# Mutating a Minibinder Against a PBP Superfamily Domain-Containing Protein

The target is a PBP superfamily domain-containing protein from Thiomicrospira.

Target sequence: MVTMTSLVNAKERSWVLIVNKADVESLSATELARIYQMRQQVWPSGQTISVYRLPSGHPVHKTFVMEALKMPSEQLDQTWSRLIFSGRGSPPELVRTEEEMVRAVLSTPGAVGYARYELVRGMPSSFIRDLHD

Starting minibinder, the first parent sequence: SKEEKAKELRKEIFRLVKKYSKRLKKELKEAKEKGASEEKINAIKFVLNILKIIEKAVKKMEEKGINDVKELENDLKLVKDLYKEVQKKLAQ

Predicted starting complex, target first:
């Protein structure tokens, strides 16, 4: 059954890391994980990192957390819960849709987020970042 | 005057979204007819989509009585910057 595979490949894209910080050209997987765990709250410049996330049940969120952060999304949820109950901070800001994610990141200096390729196709490449390691 | 500043920013955002969307829709049609590159076509489509998203978000904040001047300033800047960027790409 080759037809189903072809349709999935044409419509399903990997997540793309989007960042509104010109002097950050790339991120390590370790650094991105610290950012999303809220263990790193400022860029090296001192500017606050505005971290955005999709709902925990969203398929792009689950794929991003597993592939980029190298953990199950449930583990990240537990990390955020511990942060909240300890009073040490807040989880990333929730956006309900990938469209809202893109607007939030593009309009917020210092922001970081993710969305599937199809949605960001045609966006200025200056917002797209590679993840190394 | 936070409320007054927000009203001014929303009015300008709506004006530019309407103006730029109208122009970009015409430019998209022309680009398709002339066989412009997929890169150019996708850039126009992306900006049209984001302008729509910004307009919806600003209307939603207005309906809720939210007057976040900084967020509106960022939206206005984004509208202007995206239009400039796509015009540069079309001129290449």
């Amino acid at each position: 059954m080759v037809t189903m595979t072809s349709l999935v490949n044409a419509k399903e894209r990997s997540w793309v890391l989007i960042v509104n910080k010109a002097d950050v050209e790339s991120l390590s997987a370790t650094e991105l994980a610290r950012i999303y765990q809220m263990r790193q709250q400022v860029w090296p410049s001192g500017q606050t990192i505005s971290v955005y996330r999709l709902p925990s049940g969203h398929p792009v969120h689950k794929t991003f957390v597993m592939e980029a952060l190298k953990m199950p999304s449930e583990q990240l949820d537990q990390t955020w819960s511990r942060l909240i109950f300890s009073g040490r901070g807040s989880p990333p800001e929730l956006v309900r849709t990938e469209e809202e994610m893109v607007r939030a990141v593009l309009s917020t200096p210092g922001a970081v987020g993710y969305a599937r390729y199809e949605l960001v196709r045609g966006m200025p490449s200056s917002f797209i970042r590679d993840l190394h390691d | 005057s936070k409320e007054e500043k927000a009203k001014e920013l929303r009015k300008e955002i709506f004006r530019l979204v309407k103006k730029y969307s109208k122009r970009l829709k015409k430019e998209l049609k022309e680009a398709k007819e002339k066989g412009a590159s997929e890169e150019k076509i996708n850039a126009i489509k992306f900006v049209l989509n984001i302008l729509k998203i910004i307009e919806k978000a600003v209307k939603k904040m207005e309906e809720k009585g939210i007057n976040d001047v900084k967020e509106l300033e960022n939206d206005l800047k984004l509208v202007k910057d995206l239009y400039k960027e796509v015009q540069k790409k079309l001129a290449q």

All structures and binding changes described here are computed predictions, not laboratory measurements.

## 1. L78M

The first mutant carries L78M, in helix 3 of the binder. For the L78M variant, predicted affinity for the target falls sharply relative to the parent sequence, which stays as it is. In the parent sequence, L78 packs against L106 and S107 of the target, and M78 still reaches both. Nearby, binder I50 gains contact with target L106, while binder N42 loses target R121. Methionine is also hydrophobic but more flexible, which may suit this spot less well, though the contacts hardly account for so large a drop.

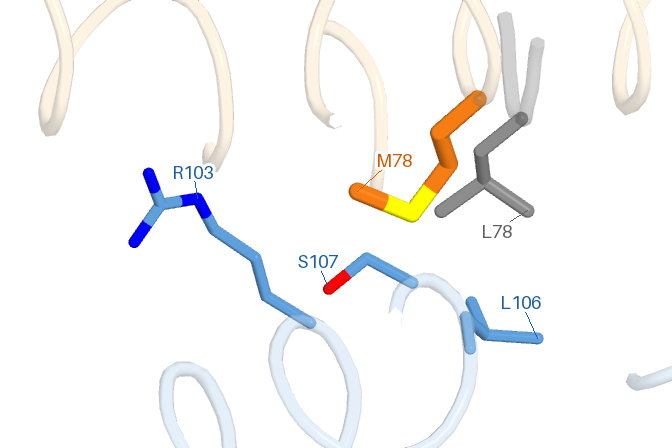
Close-up of L78M with target residues R103, L106 and S107 in blue, the old side chain in gray and the new one in orange. These views use one predicted model apiece and draw its polar contacts as dashes; the text follows the consensus of the predictions, so the two can differ.

## 2. I54L

This mutant carries I54L, in helix 2 of the binder. The I54L variant shows much weaker predicted binding to the target, and the parent sequence is kept. I54 sits at the edge of the interface, where it only grazes target R103, and L54 does the same. The two side chains are equally large and equally greasy, differing only in where they branch. The contacts do not explain the result.

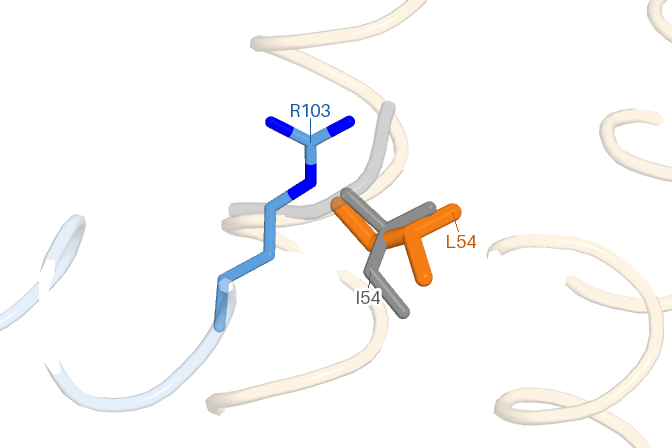
Close-up of I54L beside target R103.

## 3. F46Y and D75W

This mutant combines F46Y, in helix 2, with D75W, in helix 3. It seems that the pair, when placed in the parent sequence, is strongly unfavorable to predicted binding, so neither mutation is carried forward. In the parent sequence, F46 is buried against target V102, L106, V120, G122, M123 and P124, while D75 forms a salt bridge with target R103. The mutant's modelled complex is too uncertain for its new contacts to be read. Tyrosine brings a polar hydroxyl into a greasy pocket, and tryptophan gives up the negative charge facing R103. Either change could plausibly hurt, and this mutant cannot separate them.

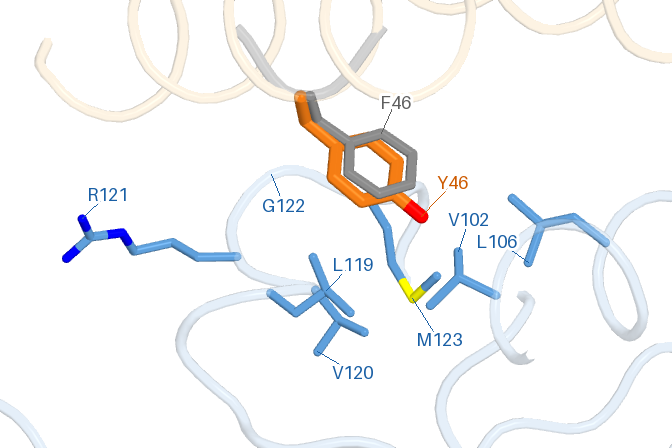
Close-up of F46Y, laid onto the earlier design's pose, with target residues V102, L106, L119, V120, R121, G122 and M123.

## 4. L78Q

This mutant returns to position 78 in helix 3, now with L78Q. L78Q, applied to this binder, yields a much looser predicted binder of the target, and the parent sequence stands. L78 packs on target L106 and S107, but with Q78 the model no longer places the binder with confidence. Glutamine is about as long as methionine but polar, so a likely reason is that it gives up hydrophobic contact with L106 and leaves its amide poorly satisfied there.

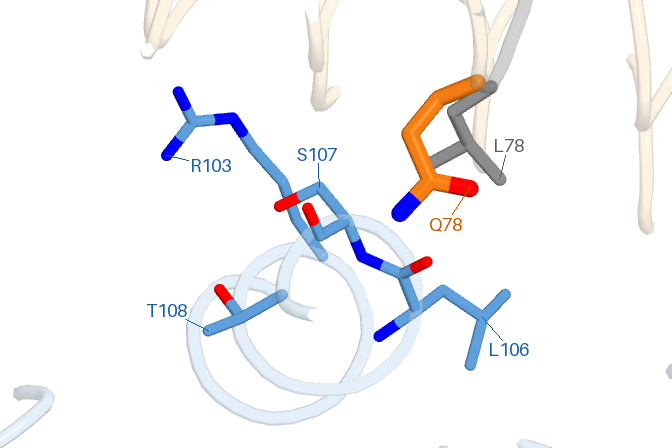
Close-up of L78Q, laid onto the earlier design's pose, with target residues R103, L106, S107 and T108.

## 5. F46Y and A57K

Here F46Y appears again, this time with A57K, also in helix 2. Predicted outcome of the pair: it strongly destabilizes the complex with the target, and the parent sequence is unchanged. F46 fills the greasy pocket described above, and A57 packs against target R103. Neither replacement has a reliable modelled position. Lysine would bring a positive charge toward the positively charged R103, which probably repels it, while Y46 again adds polarity to a hydrophobic site. The share of each mutation remains unknown.

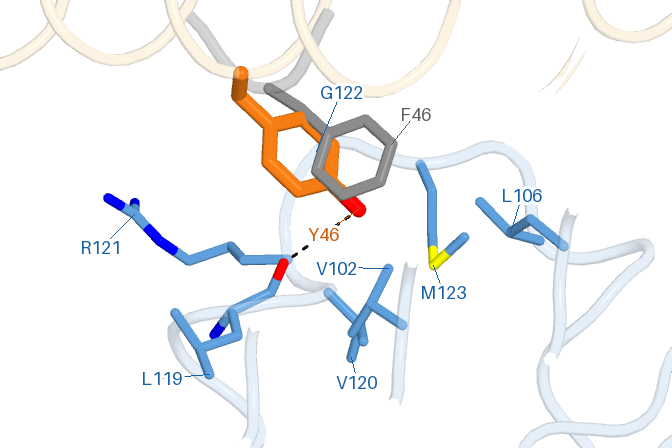
Close-up of F46Y with target residues V102, L106, L119, V120, R121, G122 and M123.

## 6. K60Y

This mutant carries K60Y, toward the end of helix 2. For the K60Y variant, predicted affinity for the target stays about level with the parent sequence, which is retained. K60 makes only marginal contact with target E100, and Y60 makes no lasting contact with the target at all. Lysine and glutamate carry opposite charges, but so slight a touch probably contributes little, which would explain why losing it costs little.

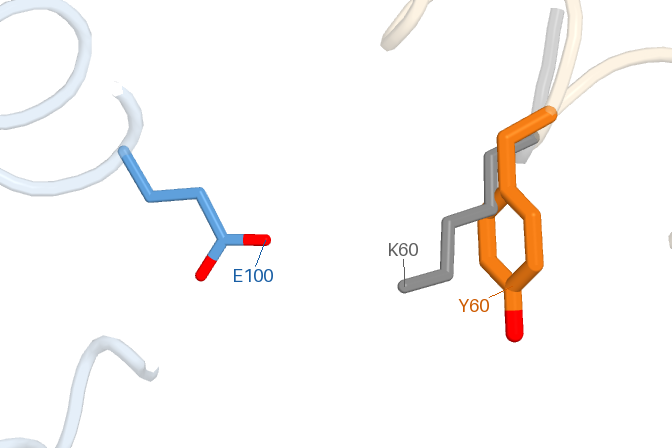
Close-up of K60Y near target E100.

## 7. I53K and L82N

This mutant combines I53K, in helix 2, with L82N, in helix 3. The double variant shows much weaker predicted binding to the target, and the parent sequence is kept. I53 packs on target E99 and R103, and L82 packs on target P124. In the mutant, neither new side chain can be placed confidently. Both mutations replace a greasy side chain with a polar or charged one, so lost hydrophobic packing is a reasonable inference. K53 might have been drawn to E99, but it would also sit near the like charge of R103. The two effects cannot be told apart.

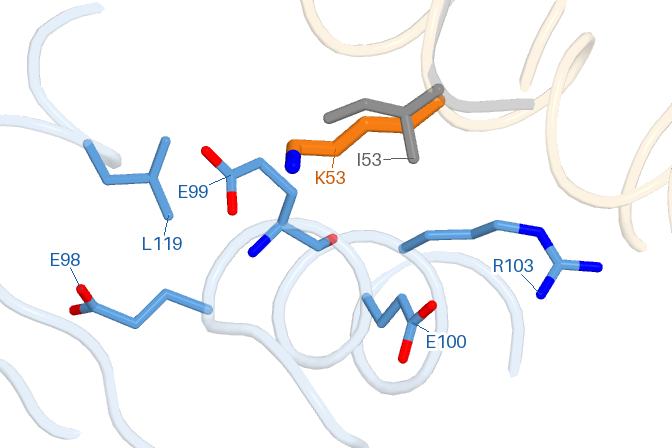
Close-up of I53K, laid onto the earlier design's pose, with target residues E98, E99, E100, R103 and L119.

## 8. F46M

This mutant changes position 46 alone, with F46M. It seems that F46M, when placed in the parent sequence, is strongly unfavorable to predicted binding, so F46 stays. The phenylalanine touches target V102, L106, V120, G122, M123 and P124, and the model finds no dependable arrangement once methionine replaces it. Methionine is hydrophobic too, so greasiness alone does not seem to be enough here. The loss of a flat aromatic ring may be what matters in this parent sequence.

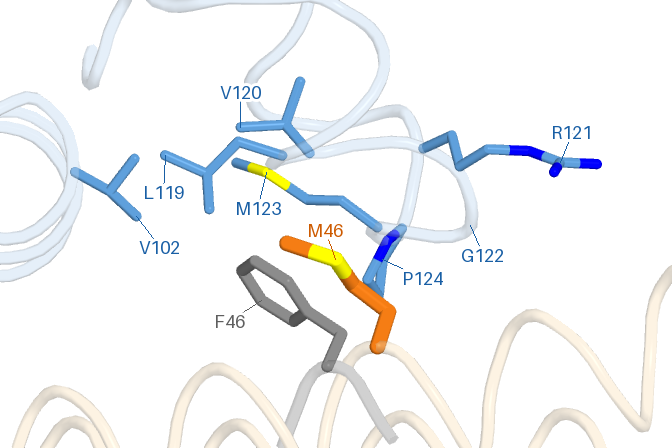
Close-up of F46M with target residues V102, L119, V120, R121, G122, M123 and P124.

## 9. D75N

This mutant carries D75N, in helix 3. D75N, applied to this binder, yields a tighter predicted binder of the target, and the mutation is carried forward into a new parent sequence. D75 forms a salt bridge with target R103, and N75 replaces it with a hydrogen bond to the same arginine. Asparagine is nearly the same size as aspartate but uncharged. It may be easier to bury than a charged group, although the contacts alone do not show why the exchange helps.

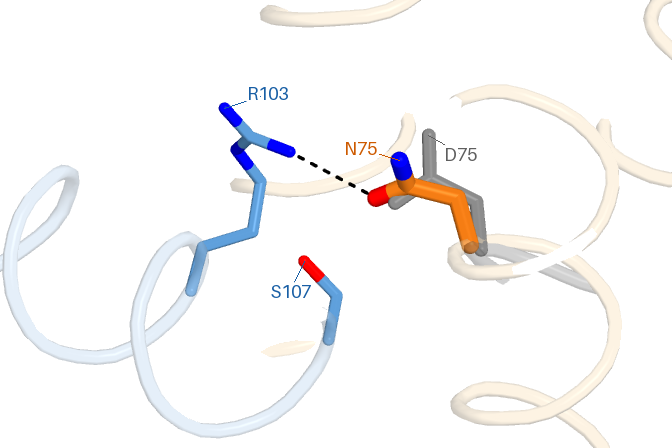
Close-up of D75N with target residues R103 and S107.

## 10. D81M and E85H

This mutant combines D81M and E85H, both in helix 3, with N75 already in place. Predicted outcome of the pair: it stabilizes the complex with the target, and both mutations join the parent sequence. D81 has no lasting contact with the target, whereas M81 packs on target P124 and F127. E85 only brushes P124, whereas H85 hydrogen-bonds to the backbone of target G122 and packs on M123 and P124. Binder F46 and L82 both let go of P124. The likely gain is that two acidic side chains with little to do give way to ones that engage this loop, but the credit cannot be divided between them.

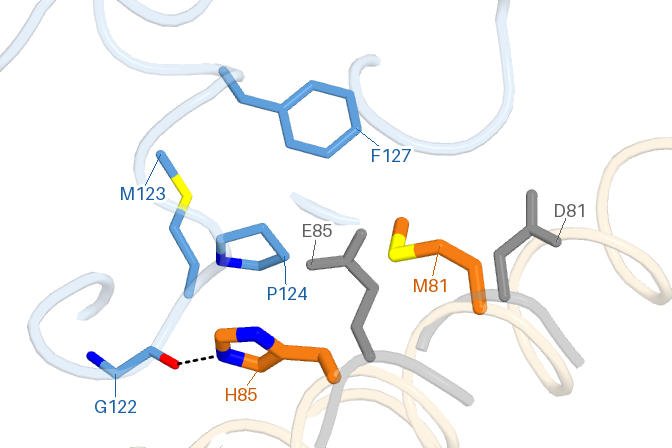
Close-up of E85H and D81M with target residues G122, M123, P124 and F127.

## 11. F46G

This mutant carries F46G, in helix 2 of the new parent sequence. For the F46G variant, predicted affinity for the target stays about level, and F46 is kept. F46 now packs on target V102, L106, V120, G122 and M123. G46, with no side chain, merely brushes M123, while binder I50 gains contact with that residue. Losing so much packing would normally be expected to cost affinity, and the contacts do not explain why it doesn't. The earlier F46M mutant was built without M81 and H85, so the two results are not directly comparable.

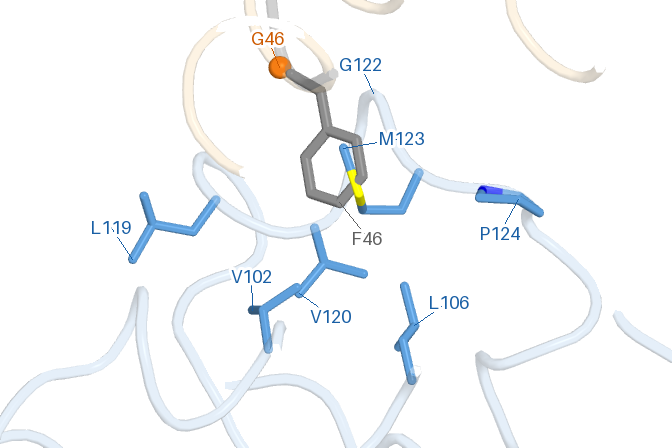
Close-up of F46G with target residues V102, L106, L119, V120, G122, M123 and P124.

## 12. N42S

This mutant carries N42S, in helix 2. The N42S variant shows essentially unchanged predicted binding to the target, and the parent sequence stays. N42 packs on target R121, and the smaller S42 still does. Both side chains are polar and uncharged, so the exchange probably alters little at this contact.

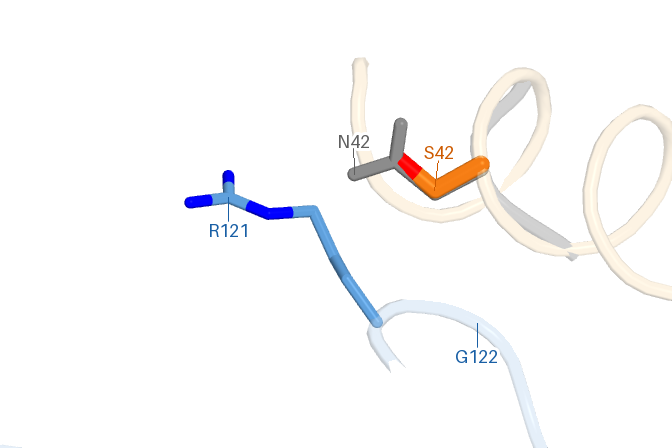
Close-up of N42S with target residues R121 and G122.

## 13. E71M

This mutant carries E71M, near the start of helix 3. It seems that E71M, when placed in the parent sequence, is inconsequential for predicted binding, and E71 is retained. In the current parent sequence, E71 barely reaches target R103, and M71 has no stable contact with the target. Elsewhere, binder E38 forms a salt bridge with target R121. Little is lost at position 71 itself, and the new charge pair may offset what there is.

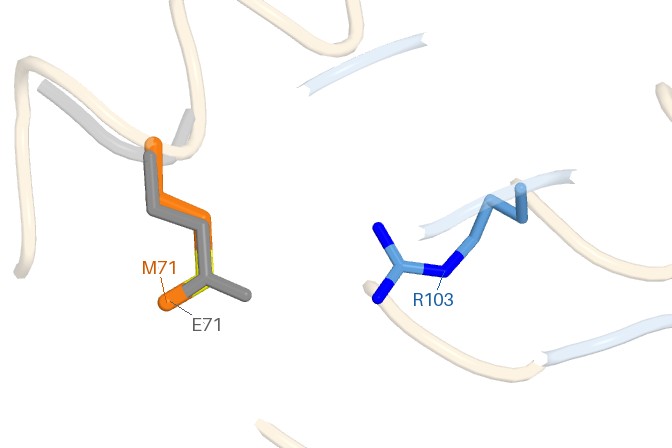
Close-up of E71M near target R103.

## 14. A43Y and H85R

This mutant combines A43Y, in helix 2, with H85R, in helix 3. The pair, applied to this binder, yields a much looser predicted binder of the target, so H85 and A43 remain. A43 only skims target G122, while Y43 packs on P124. H85 gives up its hydrogen bond to the G122 backbone and its packing on M123 and P124, and R85 hydrogen-bonds to target S126 instead. Binder M81 also leaves P124, and F46 leaves V120. Binder E71 gains a salt bridge with R103, which does not make up the difference. The larger side chains may disturb the packing around this loop, but the two mutations cannot be separated.

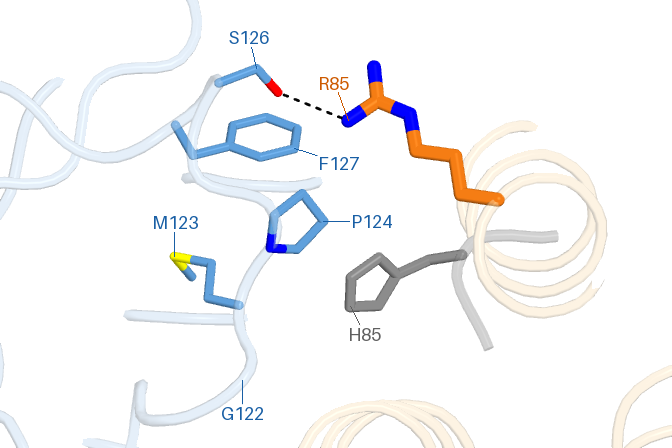
Close-up of H85R with target residues G122, M123, P124, S126 and F127.

## 15. L78D

This mutant places an acid at position 78 with L78D. Predicted outcome of L78D: it strongly destabilizes the complex with the target, and L78 stays. L78 packs on target R103, L106 and S107, while D78 keeps only L106. Binder F46 loses L106, N74 loses its packing on S107, and N75 loses its hydrogen bond to R103. New salt bridges from binder E38 to R121 and from E71 to R103 do not compensate. A charged side chain against greasy L106 is a likely reason.

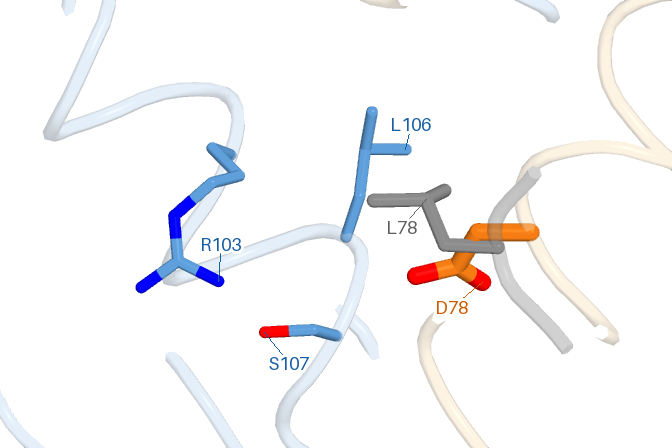
Close-up of L78D with target residues R103, L106 and S107.

## 16. N75R

This mutant carries N75R, in helix 3. For the N75R variant, predicted affinity for the target falls relative to the parent sequence, which is kept. N75 hydrogen-bonds to target R103, whereas R75 brings a second positive charge close to it. Neighboring binder N74 loses both its packing on S107 and its hydrogen bond to that residue's backbone, though binder E38 gains a salt bridge with R121. Repulsion between the two arginines is the probable cause.

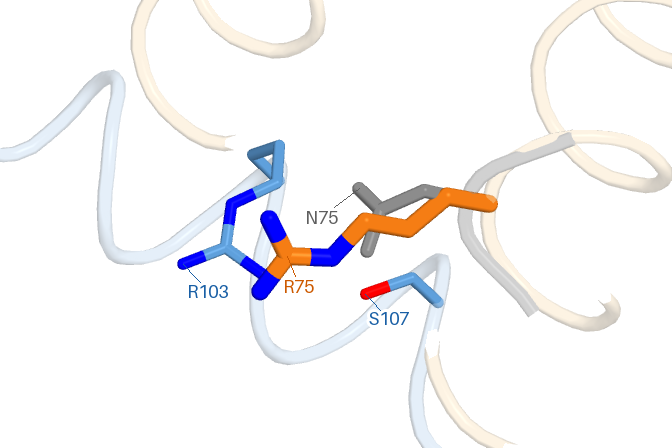
Close-up of N75R with target residues R103 and S107.

## 17. A57W and L82I

This mutant combines A57W, in helix 2, with L82I, in helix 3. The double variant shows about the same predicted binding to the target, and the parent sequence is unchanged. W57 packs on target R103 as A57 does, and I82 packs on P124 where L82 only grazes L106. Binder I50 and E71 also gain contacts with R103. Against this, N74 loses its hydrogen bond to the S107 backbone, M81 loses P124 and H85 loses M123. Gains and losses seem to balance.

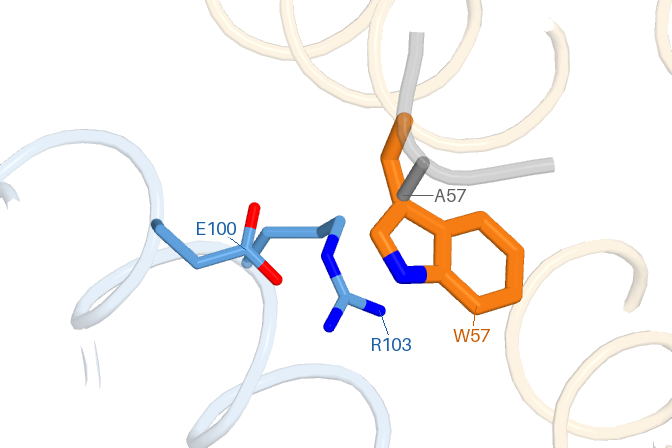
Close-up of A57W with target residues E100 and R103.

## 18. I53V and N75T

This mutant combines I53V, in helix 2, with N75T, in helix 3. It seems that the pair, when placed in the parent sequence, is inconsequential for predicted binding, and neither mutation is adopted. V53 keeps the contacts of I53 with target E99, E100 and R103, as expected of a slightly smaller greasy side chain. T75 loses the hydrogen bond to R103 and only touches S107, while binder N74 shifts from S107 to P109. Uncharged threonine at least avoids the repulsion expected of arginine.

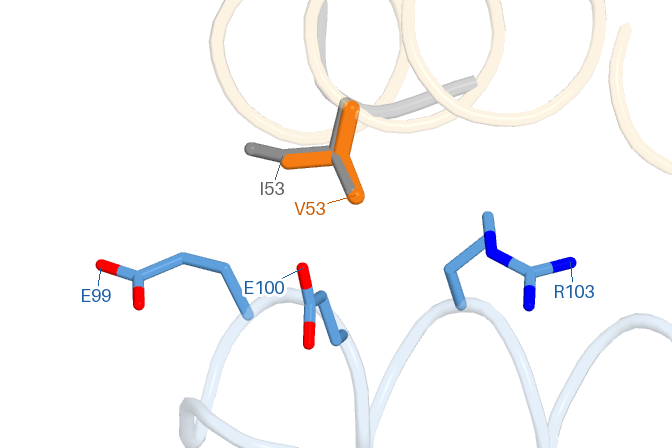
Close-up of I53V with target residues E99, E100 and R103.

## 19. H85L

This mutant changes position 85 alone, with H85L. H85L, applied to this binder, yields a looser predicted binder of the target, and H85 is retained. L85 still packs on target P124 but loses M123 and the hydrogen bond to the G122 backbone. Binder M81 also loses P124, while E71 gains a salt bridge with R103. Leucine's side chain cannot hydrogen-bond, which probably explains part of the loss.

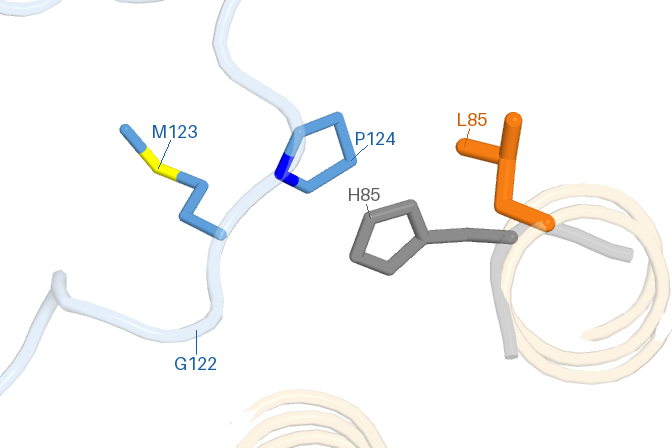
Close-up of H85L with target residues G122, M123 and P124.

## The final design

The best design is the parent sequence reached with D75N, D81M and E85H. It is predicted to bind far better than the starting minibinder, in a confidently modelled complex.

Final sequence: SKEEKAKELRKEIFRLVKKYSKRLKKELKEAKEKGASEEKINAIKFVLNILKIIEKAVKKMEEKGINDVKELENNLKLVKMLYKHVQKKLAQ

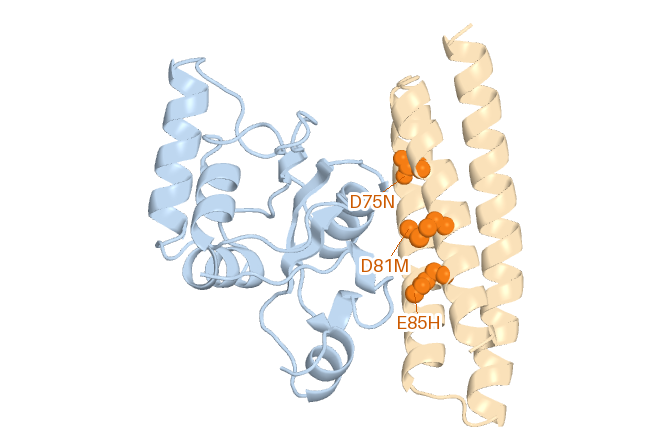
The whole final complex, with the target in pale blue, the binder in pale orange and the side chains that differ from the start as orange spheres.

## What this target wants from a binder

The predictions favor a hydrophobic center, with polar side chains placed where they can hydrogen-bond. Binder position 78, facing target L106 and S107, has the clearest preference: leucine is favored, and methionine, glutamine and aspartate are all predicted to be much worse. Position 53, beside E99 and R103, appears to accept isoleucine or valine. Lysine there looks risky, although it was tested only alongside L82N.

Facing R103, position 75 favors asparagine over aspartate. Arginine is best avoided, while threonine seems tolerable in a mutant that also carries I53V. Along the loop from G122 to P124, histidine at position 85 is favored over leucine, and probably over arginine, which was tested only with A43Y. Methionine at position 81 adds packing on P124 and F127, but its own contribution is never isolated.

Position 46 calls for caution. Phenylalanine makes broad contact and methionine is predicted to be much worse in the starting design, yet glycine is tolerated once M81 and H85 are present. Position 54 favors isoleucine over leucine for reasons the contacts do not reveal. Positions 42, 60 and 71 look permissive to the changes tried. Overall, the predictions advise against putting charge or polarity against L106, or extra positive charge beside R103.